A lone tryptophan marks one end of this binding site on 7-cyano-7-deazaguanine synthase from Bacillota. From there the surface runs across helices rich in phenylalanine and leucine to a loop bearing a tyrosine and two threonines. The binder is a 64-residue minibinder that presents two helices to it. All structures and binding outcomes here come from calculation, and none has been measured.

Target sequence: MGPFEKLGKIFNLNRSFDMWLINKVFHIVGHKDRKQYLQYPTTFCNASKPYDKENHVVRYHFLQCPNAEFAKKYNLMHVLLLFCNADYWGISQLHGTLIHQGTCGNCDKCDYCIVGSKNPMAKKYEIVKDENGFLVSQKI

Starting binder: NKEVIKEIDNAIIKLFYIMKDFMEKILSKKKPNNKKKKREFVILMILMHKILAKLYKKKSKFLQ

Backbone model:
Amino acid sequence: MGPFEKLGKIFNLNRSFDMWLINKVFHIVGHKDRKQYLQYPTTFCNASKPYDKENHVVRYHFLQCPNAEFAKKYNLMHVLLLFCNADYWGISQLHGTLIHQGTCGNCDKCDYCIVGSKNPMAKKYEIVKDENGFLVSQKI
Amino acid sequence: NKEVIKEIDNAIIKLFYIMKDFMEKILSKKKPNNKKKKREFVILMILMHKILAKLYKKKSKFLQ
Repeated sequence: MGPFEKLGKIFNLNRSFDMWLINKVFHIVGHKDRKQYLQYPTTFCNASKPYDKENHVVRYHFLQCPNAEFAKKYNLMHVLLLFCNADYWGISQLHGTLIHQGTCGNCDKCDYCIVGSKNPMAKKYEIVKDENGFLVSQKI
Repeated sequence: NKEVIKEIDNAIIKLFYIMKDFMEKILSKKKPNNKKKKREFVILMILMHKILAKLYKKKSKFLQ
């Protein structure tokens, strides 16, 4: 039984510790990507905001997403939208809600706002499809 | 070298389609096995990010 199976079994983004842990993972990945970006500019560049402990919100966004640039160049936007849209499903499997008002495919940056699904903030948004088929969160 | 960059881009394209096929399989099932699907999804996302980051890095080296 692998560590990912155990983590996925008990991981719940409605718990403060699990949200803190997810924020920690995003910071580690973001630091590694940013360090690489300084030497190799056509790679991932992303930023994590400090964990919003009082509201239990994780914010993370790509400042540069080479997947989006690659998809534009090779006419693969129909594949990119699947990657972006699948993130809603992936976060939901951790009992969280992705609030996602733009992607690299439909605006300047990919922004992610992640809360536990019991968080009142999750109820303020609905998922809609934009003109290109990307799922986005729209404030009610 | 143009030929190496083309090979890297072809590898990235193939990886895009591998990910597409996997995501369509996970998202299309009416009632998937959530335990296996959660593990496979997490493993795939981490692995794909790592592989893509390495390919984009390798490509960037040749573009400088």

Each design is made from the current lead, initially the starting binder, and compared with it. Mutated residues always belong to the binder, and the partners they contact belong to the target.

What does I26T/A53S do? Ile26, on the binder's first helix, rests against Trp89, and Ala53, on the second, against Phe44.

Prediction: The modelled interface is about as good as before, so the starting binder stays. Both contacts survive, and Ser53 adds a hydrogen bond to Gln36. Small polar side chains seem tolerated here.

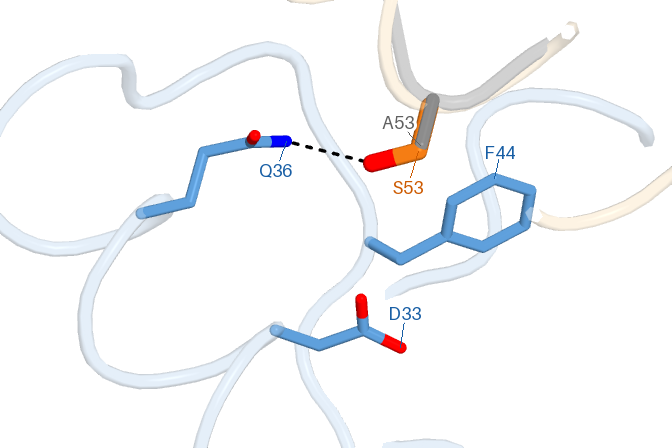
A53S near target Asp33, Gln36 and Phe44, with the old side chain gray, the new one orange and target residues blue. The close-ups each come from a single predicted structure, whose polar contacts are dashed; the text goes by what most predictions agree on, which may be fewer bonds.

How does M19F/S60G fare? Met19 lies against Phe83, while Ser60 touches Tyr40 and hydrogen-bonds to Thr42.

Prediction: The modelled interface improves, and this becomes the current lead. Phe19 keeps the Phe83 contact, which binder Met48 now shares. Gly60 and binder Tyr56 both bond to Thr42 through their backbones. Aromatic packing and a closer fit to the loop could each contribute.

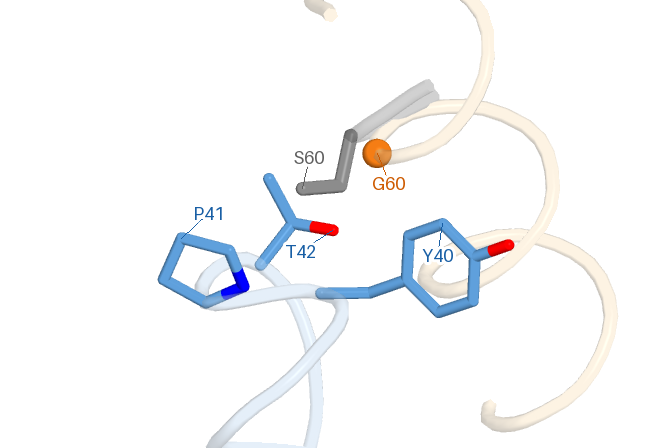
S60G beside target Tyr40, Pro41 and Thr42.

What follows from D9S/I12E? Both residues touch Phe70, and Asp9 also packs against and hydrogen-bonds to Tyr74.

Prediction: The pair is strongly disfavored by the calculation, which finds no reliable binding arrangement. A carboxylate against Phe70 is probably costly, though shortening residue 9 may also matter.

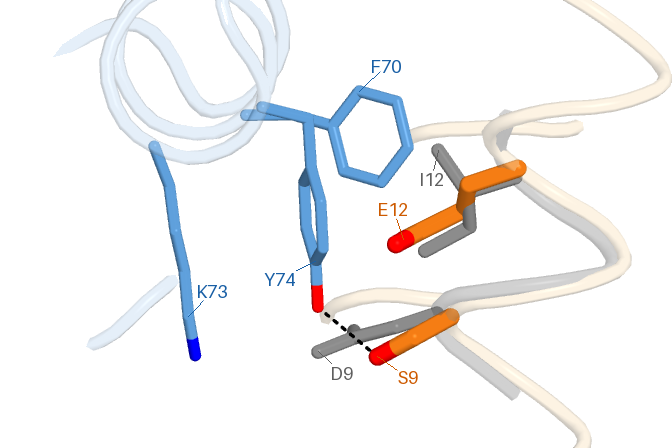
D9S/I12E with target Phe70, Lys73 and Tyr74.

What about K57W/L63K? Lys57 lies along Gln36 and Tyr40, and Leu63 only grazes Thr42.

Prediction: Predicted affinity hardly moves, and the lead stands. Trp57 keeps both partners, reaches Thr43 and hydrogen-bonds to Gln39, while Lys63 has no lasting contact. Covering more surface brings no net gain here.

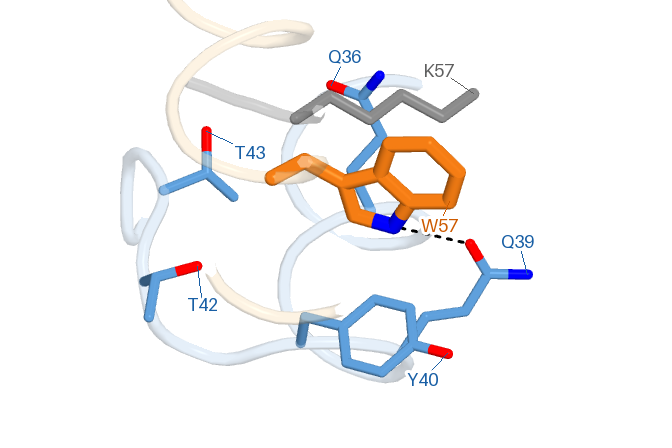
K57W among target Gln36, Gln39, Tyr40, Thr42 and Thr43.

How does K20L/Q64L compare? Lys20 lies across Val79 and Leu82. Gln64, at the binder's tip, touches Tyr40 and bonds to the Gln39 backbone.

Prediction: The change is predicted to weaken binding and is dropped. Both leucines keep the packing, but Leu64 cannot make the side-chain hydrogen bond, which may explain part of the loss.

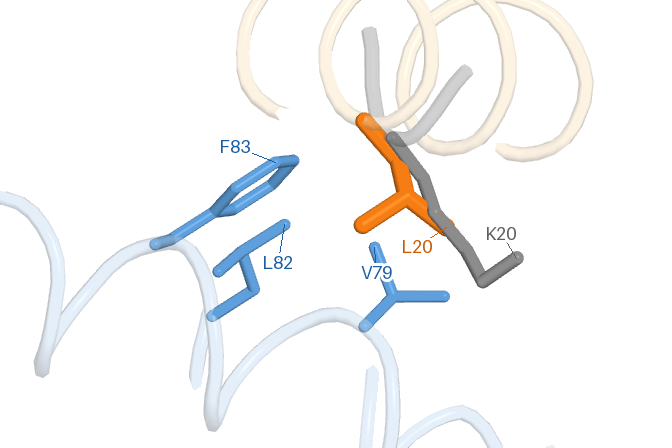
K20L beside target Val79, Leu82 and Phe83.

What happens with I13M/K20S? Ile13 meets Phe70, Tyr74 and Leu76, and Lys20 covers Val79 and Leu82.

Prediction: The calculation has no clear preference, so the lead stays. Met13 loses Leu76, and Ser20 only brushes its neighbors. The lysine therefore looks dispensable.

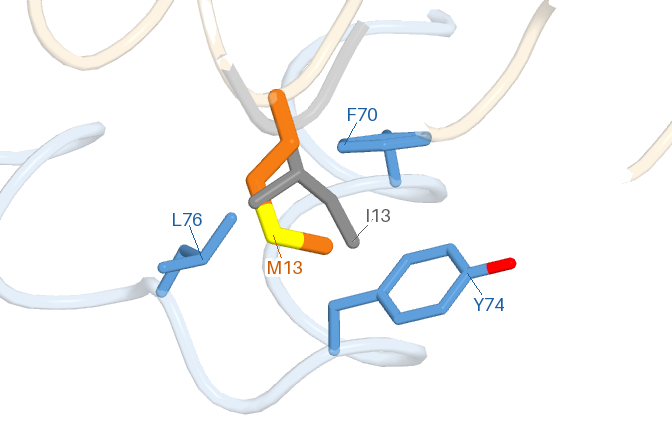
I13M with target Phe70, Tyr74 and Leu76.

What is the effect of P32S/Y56L? Pro32, in the binder's connecting loop, skims Trp89 and Gln93. Tyr56 touches Thr43, Phe44, Pro66 and Phe70 and hydrogen-bonds to Asn67, with its backbone bonded to Thr42.

Prediction: The modelled interface deteriorates, and the design is set aside. Leu56 still holds the target loop and Pro66 but loses Asn67 and Phe70, while Ser32 makes no regular contact. Leucine is probably too short to bridge the site.

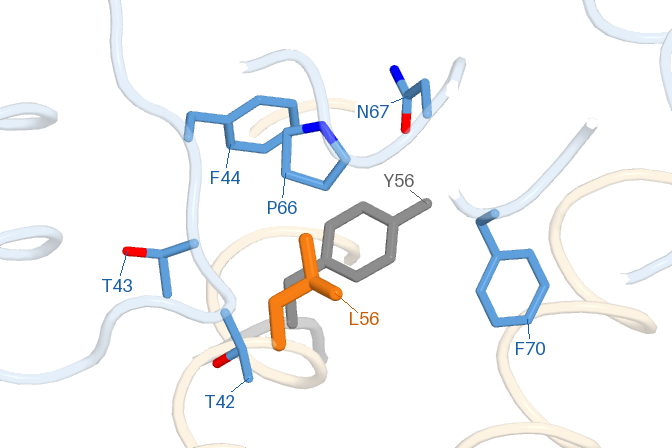
Y56L with target Thr42, Thr43, Phe44, Pro66, Asn67 and Phe70.

How does Y56H/G60F turn out? Tyr56 spans from the target loop to Asn67 and Phe70, and the Gly60 backbone bonds to Thr42.

Prediction: Predicted affinity is much lower, leaving the lead in place. His56 keeps Pro66, Asn67 and Phe70 but loses the loop. Phe60 packs on Tyr40, Thr42, Thr43 and Pro66, yet both backbone bonds to Thr42 disappear. Its bulk may hold the helix away.

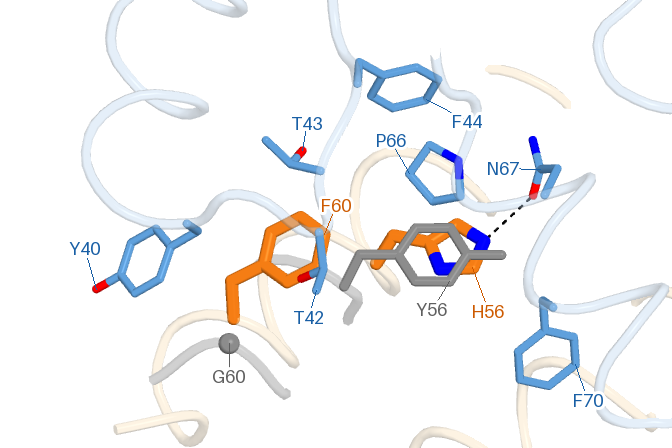
Y56H/G60F with target Tyr40, Thr42, Thr43, Phe44, Pro66, Asn67 and Phe70.

What does I12H/F19Y bring? Ile12 sits against Phe70, and Phe19 against Phe83.

Prediction: The calculation strongly disfavors it. Both contacts persist and His12 bonds to Asn67, but binder Met23 leaves Phe83 and binder Tyr56 loses its Thr42 bond. Each mutation brings a polar group to a hydrophobic patch, so either could be responsible.

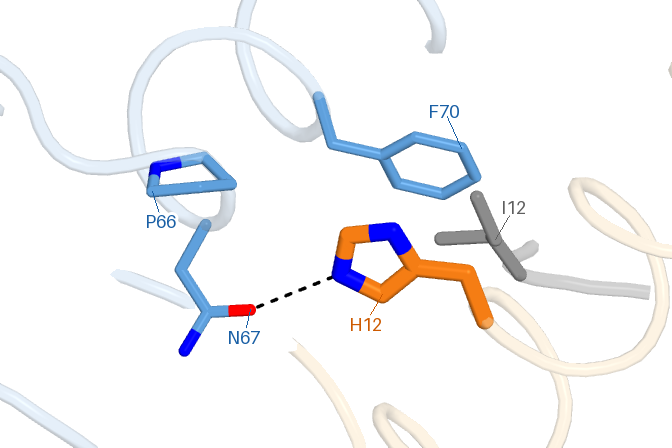
I12H near target Pro66, Asn67 and Phe70.

And I12E/Y17F? Ile12 contacts Phe70, while Tyr17 rests on Leu76 and Val79.

Prediction: Binding is predicted to weaken sharply, with no dependable placement of the binder. Since Y17F removes only a hydroxyl and both Glu12 designs behave alike, the charge is the likelier cause.

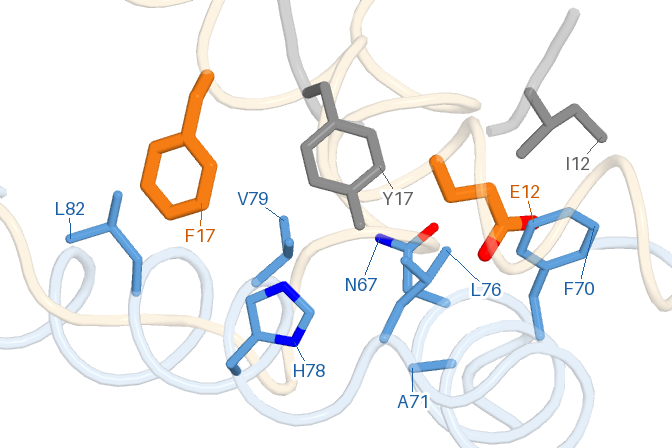
Y17F/I12E laid onto the lead's pose, with target residues including Phe70, Leu76 and Val79.

Where does F19D/K61R come out? Phe19 packs against Phe83, and Lys61 against Tyr40.

Prediction: The modelled interface deteriorates severely. Neither new residue keeps a stable contact, and binder Tyr56 loses Thr42 and Thr43. Exchanging a ring for a short acid beside Phe83 is plausibly the greater disturbance.

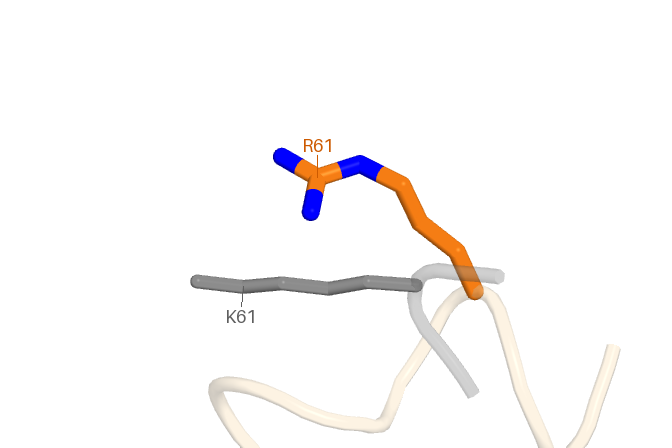
K61R with the old binder laid onto the new pose and no target residue near enough to draw.

What comes of I13M/H49Q? Ile13 touches Phe70, Tyr74 and Leu76, and His49 touches Phe44.

Prediction: Predicted binding is essentially unchanged, as is the lead. Met13 keeps all its predecessor's partners, while Gln49 only grazes Phe44, Asn67 and Phe83. Methionine again seems an adequate hydrophobic substitute.

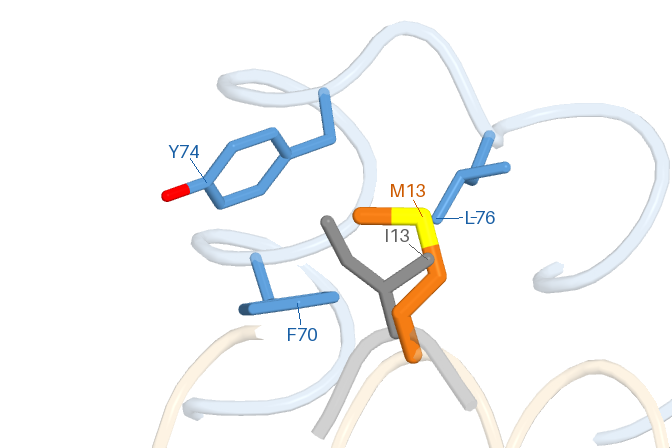
I13M against target Phe70, Tyr74 and Leu76.

How does R39K/I46M perform? In the current lead, neither of these second-helix residues holds a consistent target contact.

Prediction: It ranks about level and is not adopted. Lys39 just reaches Met1 and Met46 remains unengaged, as suits conservative changes outside the main interface.

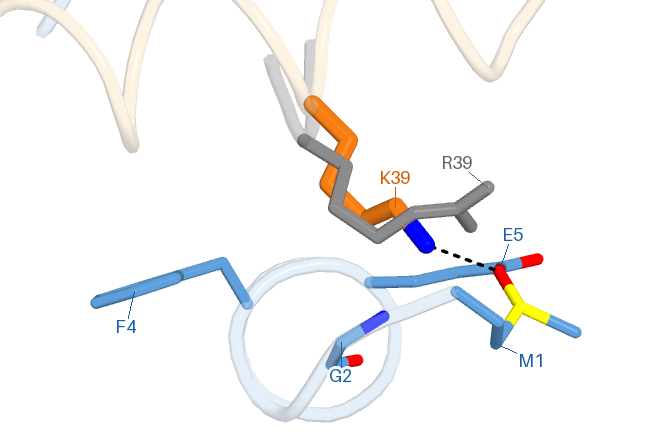
R39K near target Met1, Gly2, Phe4 and Glu5.

What results from F16Y/L52P? Phe16 nestles among Asn67, Phe70, Leu76, Val79 and Phe83, while Leu52 lightly touches Asn67.

Prediction: The design is heavily disfavored, and the calculation yields no trustworthy complex. A hydroxyl may fit poorly in this largely nonpolar pocket, and proline may break the second helix. The two effects cannot be separated.

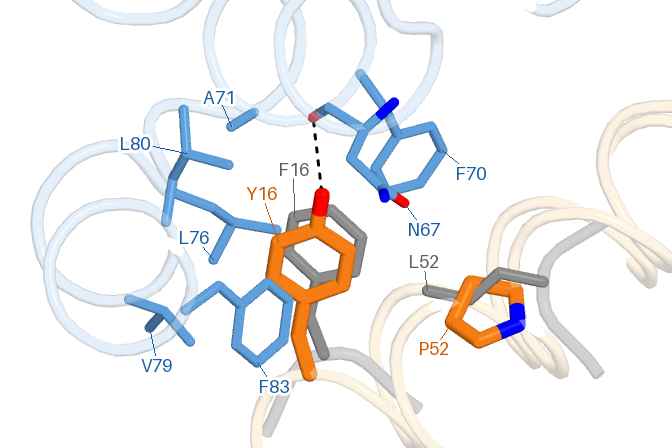
F16Y/L52P with target residues including Asn67, Phe70, Leu76, Val79 and Phe83.

How does I12F/K61E rank? Ile12 lies against Phe70, and Lys61 along Tyr40.

Prediction: Predicted affinity is lower, so the lead is kept. Both new residues retain those partners, but binder Tyr56 loses Phe70. The larger ring may crowd that spot, although the charge reversal could also count.

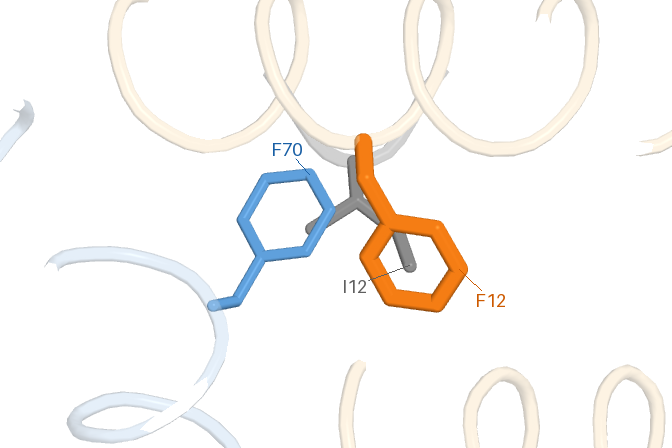
I12F beside target Phe70.

What does D9E/A53V change? Asp9 touches Phe70 and hydrogen-bonds to Tyr74, and Ala53 meets Phe44.

Prediction: The pair is predicted to weaken binding and is discarded. Glu9 keeps its contacts and adds a salt bridge to Lys73. Val53 still meets Phe44, but binder Tyr56 loses Thr43 and Phe44, and binder Gly60 its Thr42 bond. Branching close to the backbone may push the loop away.

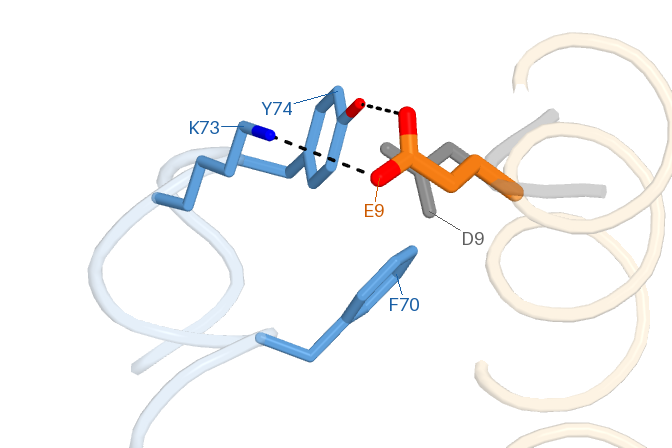
D9E with target Phe70, Lys73 and Tyr74.

What happens with K20I/M48I? Lys20 lies over Val79 and Leu82, and Met48 reaches Phe83.

Prediction: The modelled interface deteriorates, and the lead holds. The isoleucines keep these partners, but binder Met23 loses Leu82 and Phe83, and binder Tyr17 loses Val79. Stiffer, branched side chains may disturb neighboring packing.

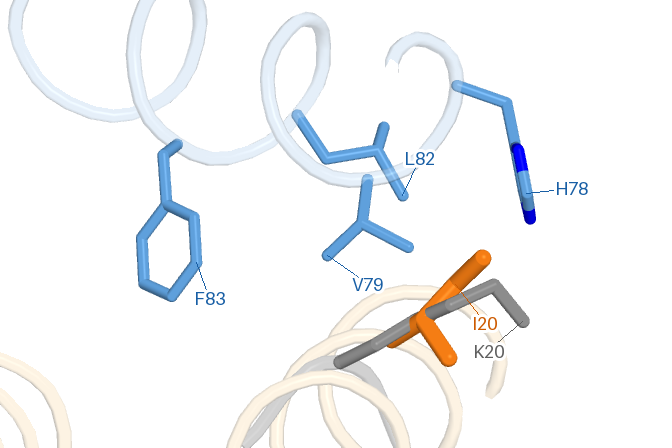
K20I near target His78, Val79, Leu82 and Phe83.

How does F41R/Y56M fare? Phe41 lies over Ala86, Trp89 and Gly90, while Tyr56 links the target loop to Asn67 and Phe70.

Prediction: Predicted affinity is far lower. Arg41 finds no stable partner, and Met56 retains only Pro66 and Phe70. Removing aromatic anchors at both ends of the site probably explains the drop, in unknown shares.

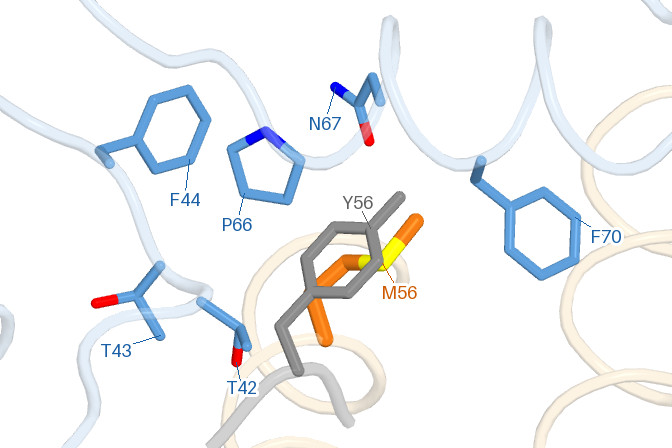
Y56M with target Thr42, Thr43, Phe44, Pro66, Asn67 and Phe70.

What is the effect of K38R/A53N? Lys38 rests on Gln93, and Ala53 on Phe44.

Prediction: The design is favored by the calculation and becomes the current lead. Arg38 keeps Gln93. Asn53 still packs on Phe44 and adds hydrogen bonds to its backbone and to Asp33, which binder His49 now bonds to as well. The amide may reach partners that serine and valine do not, though the arginine's contribution is not isolated.

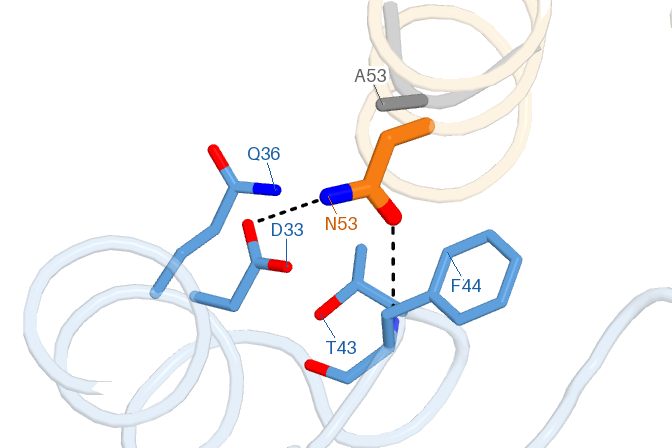
A53N among target Asp33, Gln36, Thr43 and Phe44.

This is the best design overall, carrying M19F/S60G and K38R/A53N, with a confidently modelled interface.

Final binder: NKEVIKEIDNAIIKLFYIFKDFMEKILSKKKPNNKKKRREFVILMILMHKILNKLYKKKGKFLQ

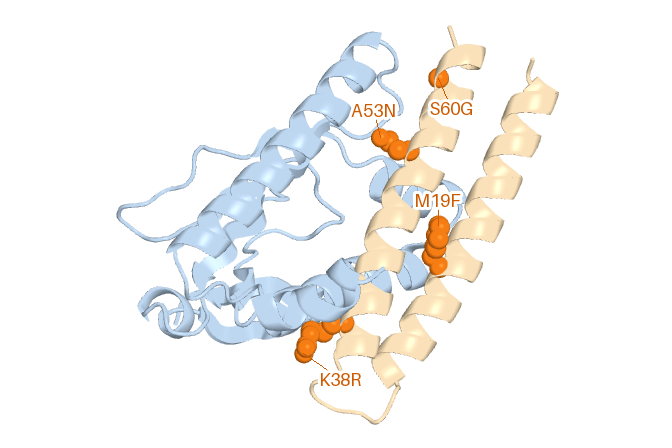
The final complex, with the target pale blue, the binder pale orange and side chains that differ from the start as orange spheres.

The predictions favor a hydrophobic face with well-placed hydrogen bonds beside it, though paired mutations leave individual preferences inferred. On the binder's first helix, that means Ile12, isoleucine or methionine at 13, Phe16 and Phe19, covering the target from Phe70 to Phe83. On the second, binder Phe41 covers target Trp89, and binder Tyr56 bridges the target's loop and Asn67, a span no tested replacement matches. Near that loop, the calculations favor asparagine at binder position 53, bonding to target Asp33 and Phe44, and glycine at 60, bonding to target Thr42.

They disfavor designs with charged or polar groups at binder positions 12 and 19, a ring at 12 or 60, leucine or isoleucine at 20, valine at 53 or proline within the second helix. Extra contacts at the rim are not enough to raise predicted affinity, especially when the central packing or the backbone bonds to target Thr42 are lost.